The starting design is an antibody Fv that, as modelled, finds no settled way to sit on its target, the soluble guanylate cyclase Gyc89Da of Drosophila melanogaster. Every structure here, and every gain, loss or tie, is computed rather than measured.

Target sequence: MYGMLYESVQHYVQEEYGVDIWRKVCHIIDCKHNSFKTHQIYPDKLMPDIAEALSACTGESFDFCMNFFGRCFVRFFSNFGYDKMIRSTGRYFCDFLQSIDNIHLIMRFTYPKMKSPSMQLTNMDDNGAVILYRSSRTGMSKYLIGQMTEVAREFYGLEIKAYVIESQNDISGGTAGPIKLTDGPLTVIVKYRLDFD

Starting design: VH: EVQLVESGGGLVQPGGSLRLSCAASGFTFSSYWMHWLRQVPGKGPVWVSRIYSEGSSKTYADSVRGRFTISRDNANNTLFLQMNSLRADDTALYFCARGYKGSWYFDYWGQGTPVTVSS VL: EIVLTQSPVTLSVSPGERVTLSCRASQSVDSYLAWYQQKLGQGPRLLIYGASTRATDIPARFSGSGSETEFTLTISSLQSEDFAVYYCQQYDHWPYTFGQGTKLEIK

Modelled complex:
């Protein structure tokens, strides 16, 4: 993953939990980085490793930490101008949902080695939507839920409940042991339901 | 002047419930982490629970997880602890305390409210 | 979990004396150690954090030192209001814990 994602985590962990908690997290995971470089590639496993360490330091669940990190990235968008891009997709949250794949294509001009998921709006009604997610990464469901929930709230004033309704080739969620991001099967497929309030 | 005043303690039977309150004044309550700690006479304090400044994130000691619920009302500068399924080993003096953001030491404490759980 | 052992358990002293209280951790807590004073019928009062930094409005006669597993609180010239129970607290490793206390009483 690009350093931009880890910069967002560091920034908002320090803001929410403070610098002493961030220092402890770095010690637990033996992180030698004092700061992340925006355009540098870092190991994907670093994200769940940070979540596990933060969970140990704060008592928050691993799933909460991953969701929080998804929200951190959305809040970090203004540092890179992506907040303006999201606002330009349309008036309604579903306009954003239909534009996610185009947003990822635009980001690849700046981040050419980005491994973005495919995200397709497959169903929409007055009460919600269904997103078909395809990726090479496993264990990202709570992170993505955090991202979608925060975009809805911050940019559209919409409270949503997002959850997995079907998954293939992904790591089983819930109370399983530490979630490890690995190179899974060629394609992880997840259907998300988004309920609008 | 920073002040924290606990209330709501008392005598309760095992399996009962109590709701503790902490009235805060003299500081911007909504900017601080708030904690509950408890102390058995002759022993050191034991941390019980924390709530973040916005109230969305809550943490509990393992001994109380699932039985106690921390909450806050930032509009009225009040911290709460709902204690359910009380046990004899929950008997203690309960303190609310203010925490520095990002640190787990406690710069101001209340006087405490006693909770006794006995049949 | 990390056990903090305070010594002595009780110390009888006269005003004006120099007092040194000890706190030993069962494993390293770096410098993430705080000291508190508690008088009868009151809540604890923060004296020292980060092993050696005095909290707001704490008199200069209180000083902390140490790191890793061995920590001391020193009161350079004991005042009559300093008779209380003193606790150390570590905040390095979850769960964060307190020592059993040292009671400082008048001789």
């Amino acid at each position: 993953m690009y350093g931009m994602l880890y910069e967002s985590v560091q920034h908002y962990v320090q803001e929410e939990y403070g610098v002493d908690i961030w220092r402890k997290v770095c010690h637990i995971i033996d992180c030698k980085h004092n700061s992340f470089k925006t355009h540098q590639i870092y190991p994907d496993k670093l994200m769940p490793d940070i979540a596990e360490a933060l969970s140990a330091c704060t008592g928050e669940s691993f799933d909460f930490c991953m969701n929080f990190f998804g929200r951190c990235f959305v809040r970090f968008f203004s540092n890179f101008g992506y907040d303006k891009m999201i606002r330009s997709t349309g008036r309604y949250f579903c306009d954003f949902l239909q534009s996610i794949d185009n947003i990822h294509l635009i980001m690849r001009f700046t981040y050419p080695k980005m491994k973005s998921p495919s995200m397709q709006l497959t169903n929409m009604d007055d009460n919600g939507a269904v997103i078909l997610y395809r990726s090479s990464r496993t264990g990202m469901s709570k992170y993505l839920i955090g991202q979608m929930t925060e975009v809805a709230r911050e940019f559209y004033g919409l409270e949503i409940k997002a959850y997995v309704i079907e998954s293939q080739n992904d790591i089983s969620g819930g109370t399983a042991g530490p979630i490890k991001l690995t190179d899974g099967p060629l394609t992880v497929i997840v259907k998300y339901r988004l309920d609008f309030d | 002047e920073v002040q924290l005043v606990e209330s709501g303690g008392g005598l309760v039977q095992p399996g009962g419930s109590l709701r503790l309150s902490c009235a805060a004044s003299g500081f911007t309550f909504s900017s601080y982490w708030m904690h509950w700690l408890r102390q058995v006479p002759g022993k050191g304090p034991v941390w019980v629970s924390r709530i973040y400044s916005e109230g969305s994130s809550k943490t509990y000691a393992d001994s109380v997880r699932g039985r106690f619920t921390i909450s806050r009302d930032n509009a009225n500068n009040t911290l709460f602890l709902q204690m359910n399924s009380l046990r004899a080993d929950d008997t203690a003096l309960y303190f609310c305390a203010r925490g520095y953001k990002g640190s787990w030491y406690f710069d101001y404490w209340g006087q405490g409210t006693p909770v006794t759980v006995s049949s | 979990e990390i056990v903090l052992t305070q010594s002595p358990v009780t110390l009888s002293v006269s005003p004006g004396e120099r007092v040194t209280l000890s706190c030993r951790a069962s494993q390293s807590v770096d410098s993430y150690l705080a000291w508190y004073q508690q008088k009868l019928g009151q809540g604890p009062r923060l004296l020292i954090y980060g092993a050696s930094t005095r909290a707001t409005d704490i008199p200069a006669r209180f000083s902390g030192s140490g790191s890793e597993t061995e920590f001391t609180l020193t009161i350079s010239s004991l005042q009559s209001e300093d008779f209380a129970v003193y606790y150390c607290q570590q905040y390095d490793h979850w769960p964060y814990t307190f020592g059993q206390g040292t009671k400082l009483e008048i001789k």

Binder residues carry H: for the heavy chain or L: for the light, and target residues have no prefix. Numbering runs sequentially along each chain. Each mutant is built on and compared with the baseline, the best design so far.

What does H:S57R/H:K58T/H:T59N do to the starting design? Predicted affinity stays just as poor. The mutations shift a positive charge one place along CDR-H2 and add an amide, but the placement remains too uncertain to assign contacts.

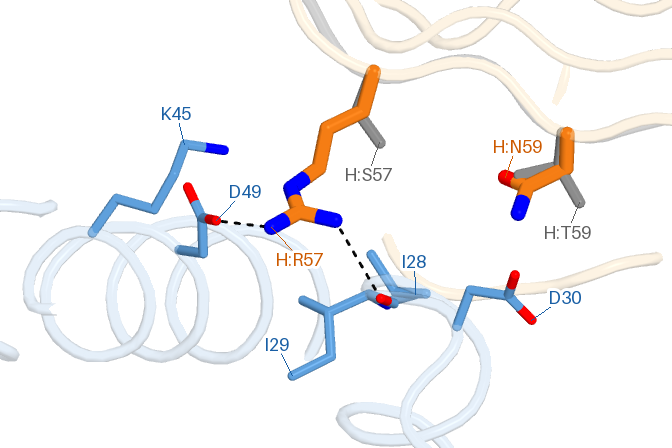
H:S57R/H:T59N with target I28, D30, K45 and D49, the old binder laid onto the new pose, with old side chains gray, new ones orange and target residues blue. The close-ups each come from a single predicted structure, whose polar contacts are dashed; some don't hold up in repeat predictions, and the text doesn't count them.

How does H:S57R/H:T59N/L:G50K fare? It is an equally poor predicted binder. With extra positive charge in both CDR-H2 and CDR-L2, the antibody still lacks a well-defined site.

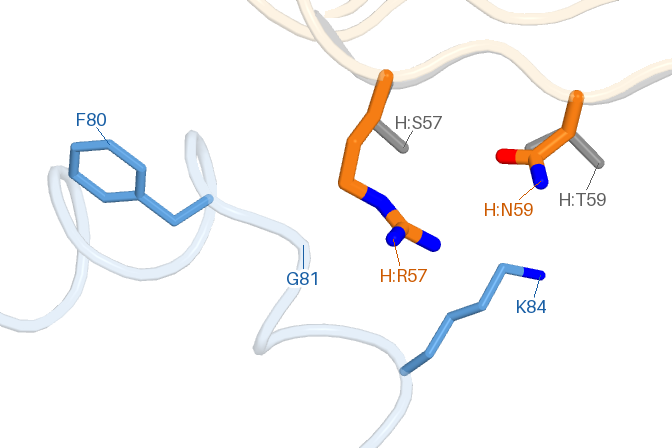
H:S57R/H:T59N with target F80, G81 and K84, the old binder laid onto the new pose.

What if H:E54S/H:T59N takes a negative charge out of CDR-H2? Predicted affinity is unchanged, and there is no reliable interface to interpret.

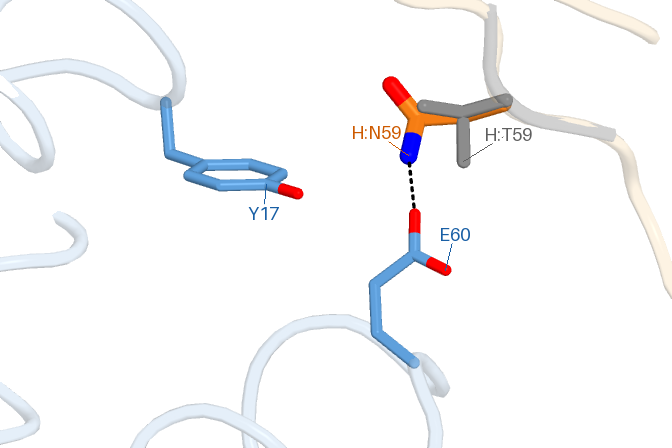
H:T59N with target Y17 and E60, the old binder laid onto the new pose.

Does H:S56T/L:H93Y, adding a methyl group in CDR-H2 and a larger ring in CDR-L3, make a difference? It only ties with the starting design in silico. The docking remains uncertain, and neither mutation is kept.

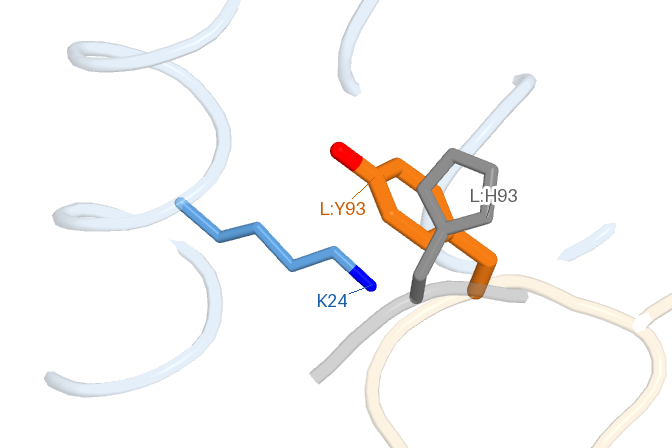
L:H93Y with target K24.

What comes of combining H:S57R/H:T59N/L:H93Y? Predicted affinity is as poor as before, although this mutant does become the baseline. Arginine, asparagine and tyrosine can all form hydrogen bonds, but without a dependable pose they have no identifiable partners. All three are carried forward.

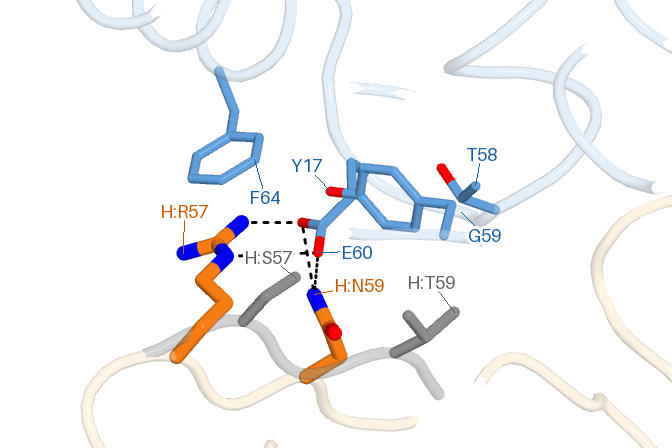
H:S57R/H:T59N with target Y17, T58, G59, E60 and F64.

How does this baseline respond to H:H35Y? The mutant is neither a better nor a poorer predicted binder. A bulkier ring in CDR-H1 leaves the placement unresolved, so the histidine stays.

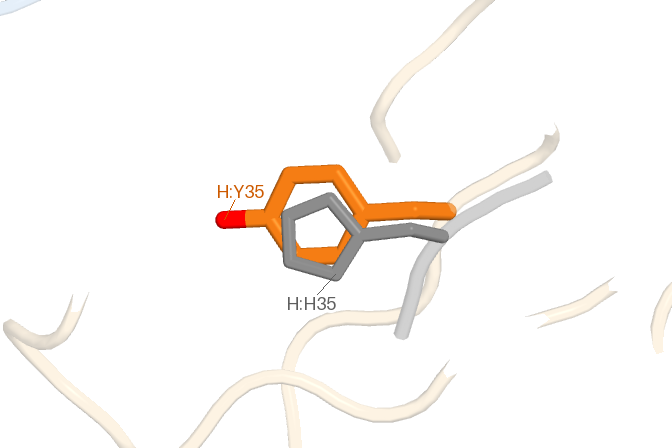
H:H35Y, with no target residue close enough to draw.

What about H:S56K/L:Y93F? Predicted affinity holds at the same low level. Adding a charge to CDR-H2 while removing a hydroxyl from CDR-L3 yields no trustworthy pose, and the baseline stands.

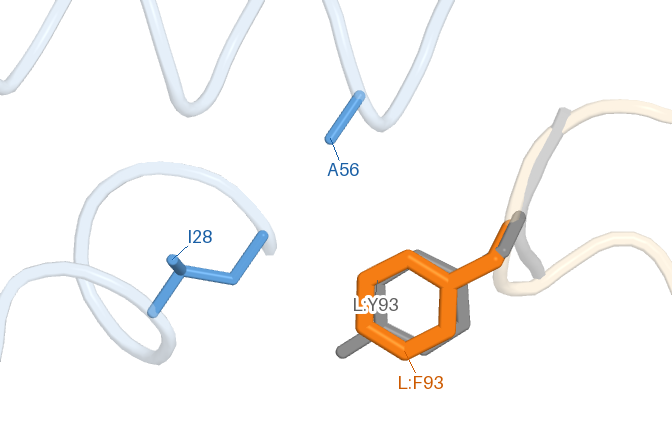
L:Y93F with target I28 and A56.

And what about H:S56K/H:G99I? Predicted affinity rises sharply, and this mutant becomes the baseline. The antibody now takes a defined position, yet neither new residue touches the target consistently, so direct contacts do not explain the gain.

One possibility is that replacing flexible glycine with branched isoleucine shapes CDR-H3 for binding. That H:S56K brings no gain alongside L:Y93F fits this reading, but H:G99I is never tested alone, so the credit belongs to the pair.

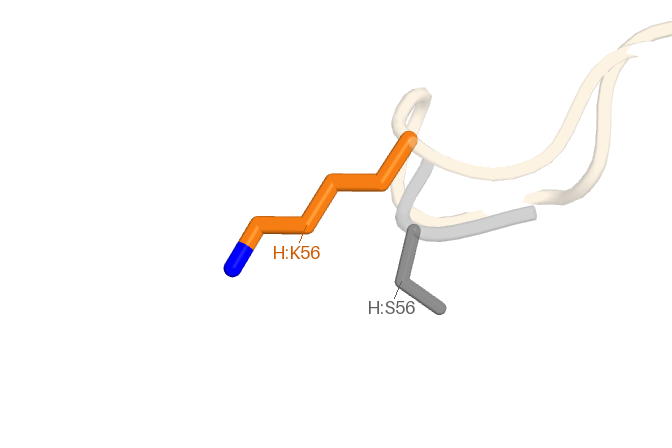
H:S56K, with no target residue close enough to draw.

What is the effect of H:K101P/L:Y93F? Predicted affinity is about the same, and neither mutation is kept. Position H:101 in CDR-H3 makes no lasting contact as lysine or proline. At L:93, tyrosine rests against target I28, while phenylalanine meets both I28 and A56. These are nonpolar partners, so the ring probably matters more than its hydroxyl.

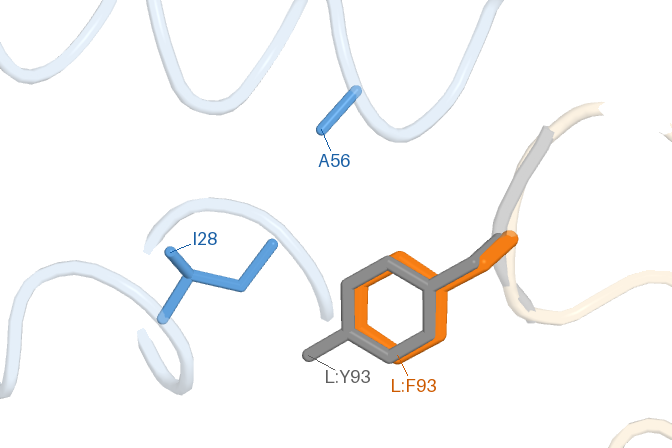
L:Y93F with target I28 and A56.

Does H:K58T matter on its own? The mutant roughly matches the baseline in silico and is set aside. Neither lysine nor threonine engages the target steadily, which may be why this charge is dispensable.

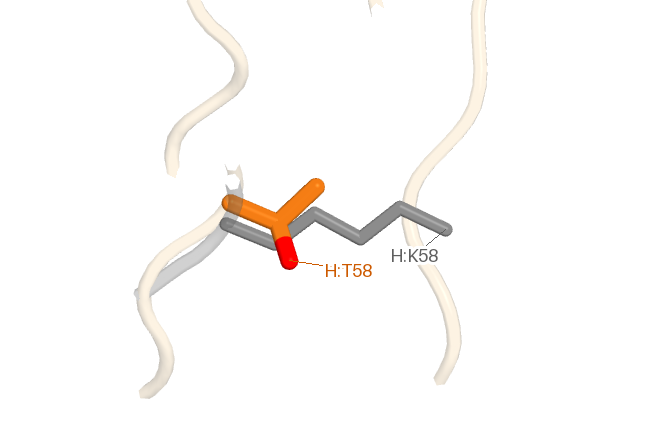
H:K58T, with no target residue close enough to draw.

How does CDR-H2 take to H:S53P/H:E54S? Predicted affinity hardly moves, and the baseline stays. Neither original residue holds a contact here; the new proline just grazes target E16, and the new serine stays clear.

Elsewhere, H:W33 gains a hydrogen bond to the E16 backbone and H:S103 gains one to D20, while H:W104 loses its packing against T58 and L:Y96 its hydrogen bond to the C57 backbone. These shifts plausibly offset one another.

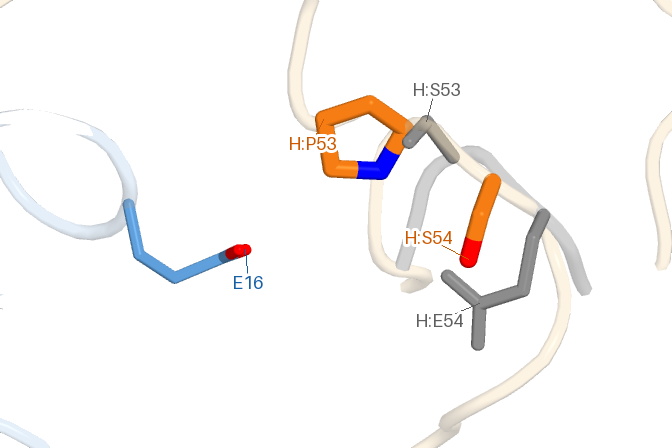
H:S53P/H:E54S with target E16.

What happens with L:D92Y in CDR-L3? It is a better predicted binder and becomes the baseline. The aspartate hydrogen-bonds to target K24 through its backbone. Tyrosine keeps that bond and also lies against the lysine.

An acid might seem the natural partner for K24, but the aspartate forms no salt bridge with it. Lysine also has a long hydrocarbon stem, and covering this with an aromatic ring is a likely source of the gain.

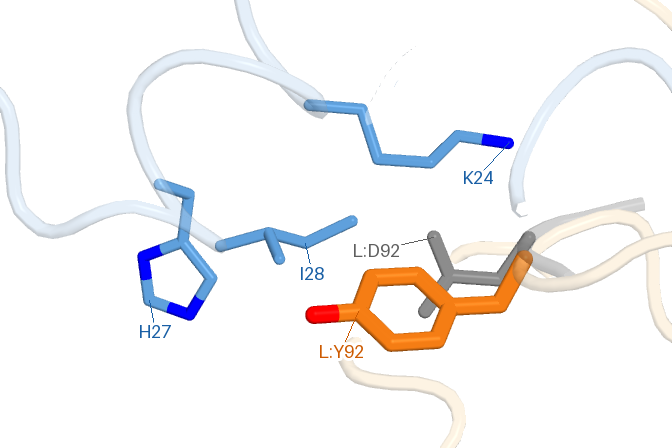
L:D92Y with target K24, H27 and I28.

Where does H:E54S/H:K58T/L:Y93F lead? Predicted affinity is essentially level, so the baseline is retained. In that baseline, H:E54 lies near the like charge of target E16, and serine removes the pairing without adding a contact. Position H:58 remains uninvolved, either ring at L:93 meets I28 and A56, and H:R57 gains packing against E60. Relieving a repulsion ought to help, so the tie suggests that this one is mild.

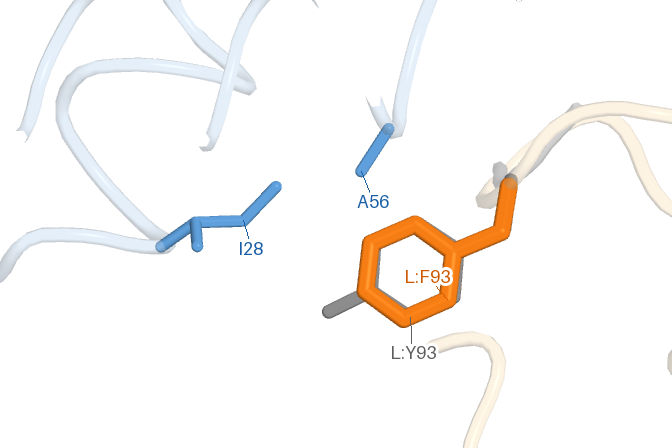
L:Y93F with target I28 and A56.

What does L:D30S/L:W94I do? Predicted affinity falls steeply, and both mutations are dropped. In CDR-L1, serine loses the aspartate's glancing contact with target H27. At L:94, isoleucine keeps the tryptophan's main-chain hydrogen bond with A56 and still lies against T58 and G59.

The larger changes are in the heavy chain. H:R50 and H:R57 lose their salt bridges to E60, and H:Y52 loses its hydrogen bond to Y17. Instead, H:R57 pairs with E16, H:Y52 leans on E60, and H:G102 forms a backbone hydrogen bond with Y17. The broad tryptophan ring may help hold the heavy chain in register with E60, but the two mutations' effects cannot be separated.

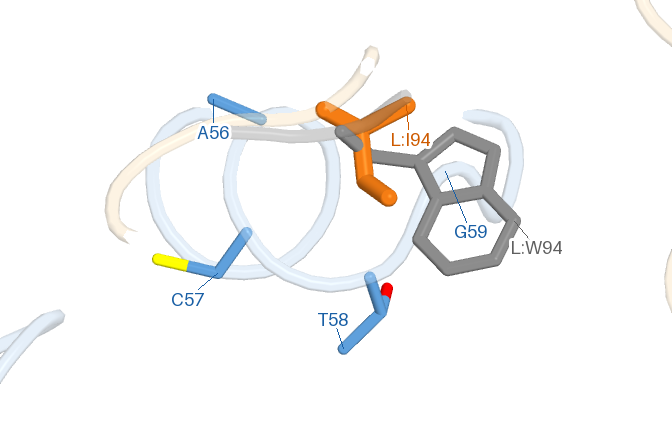
L:W94I with target A56, C57, T58 and G59.

The best design overall carries H:S56K/H:S57R/H:T59N/H:G99I/L:D92Y/L:H93Y. It far outperforms the starting design in silico, though its modelled interface is only moderately certain.

Final design: VH: EVQLVESGGGLVQPGGSLRLSCAASGFTFSSYWMHWLRQVPGKGPVWVSRIYSEGKRKNYADSVRGRFTISRDNANNTLFLQMNSLRADDTALYFCARIYKGSWYFDYWGQGTPVTVSS VL: EIVLTQSPVTLSVSPGERVTLSCRASQSVDSYLAWYQQKLGQGPRLLIYGASTRATDIPARFSGSGSETEFTLTISSLQSEDFAVYYCQQYYYWPYTFGQGTKLEIK

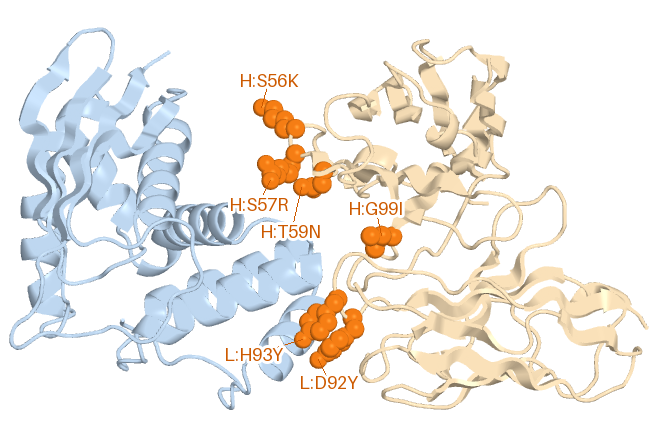
The whole final complex, with the target pale blue, the binder pale orange and side chains that differ from the start as orange spheres.

For this target, the predictions favor positive and polar side chains around the loop residue E60. H:R50 and H:R57 form salt bridges to it, while H:Y52 and H:N59 supply hydrogen bonds. H:R57 and H:N59 bring no predicted gain when first introduced, so such partners seem insufficient by themselves. A defined pose appears only with H:S56K/H:G99I, a pair worth keeping despite its lack of steady contacts.

Along the target's helices, the predictions favor aromatic rings: H:W33 against E16 and Y17, H:W104 against Y17, I21 and T58, L:Y32 and L:Y92 against K24, and tyrosine or phenylalanine at L:93 against I28 and A56. Of these, L:Y92 alone has a gain shown in isolation. The small H:G102 and H:S103 hydrogen-bond to D20, and L:W94 covers T58 and G59.

The changes tried at H:53, H:54, H:58 and H:101 offer little. What the predictions argue against is returning to aspartate at L:92, replacing L:D30 and L:W94 together with serine and isoleucine, and, by inference, disturbing the salt bridges to E60.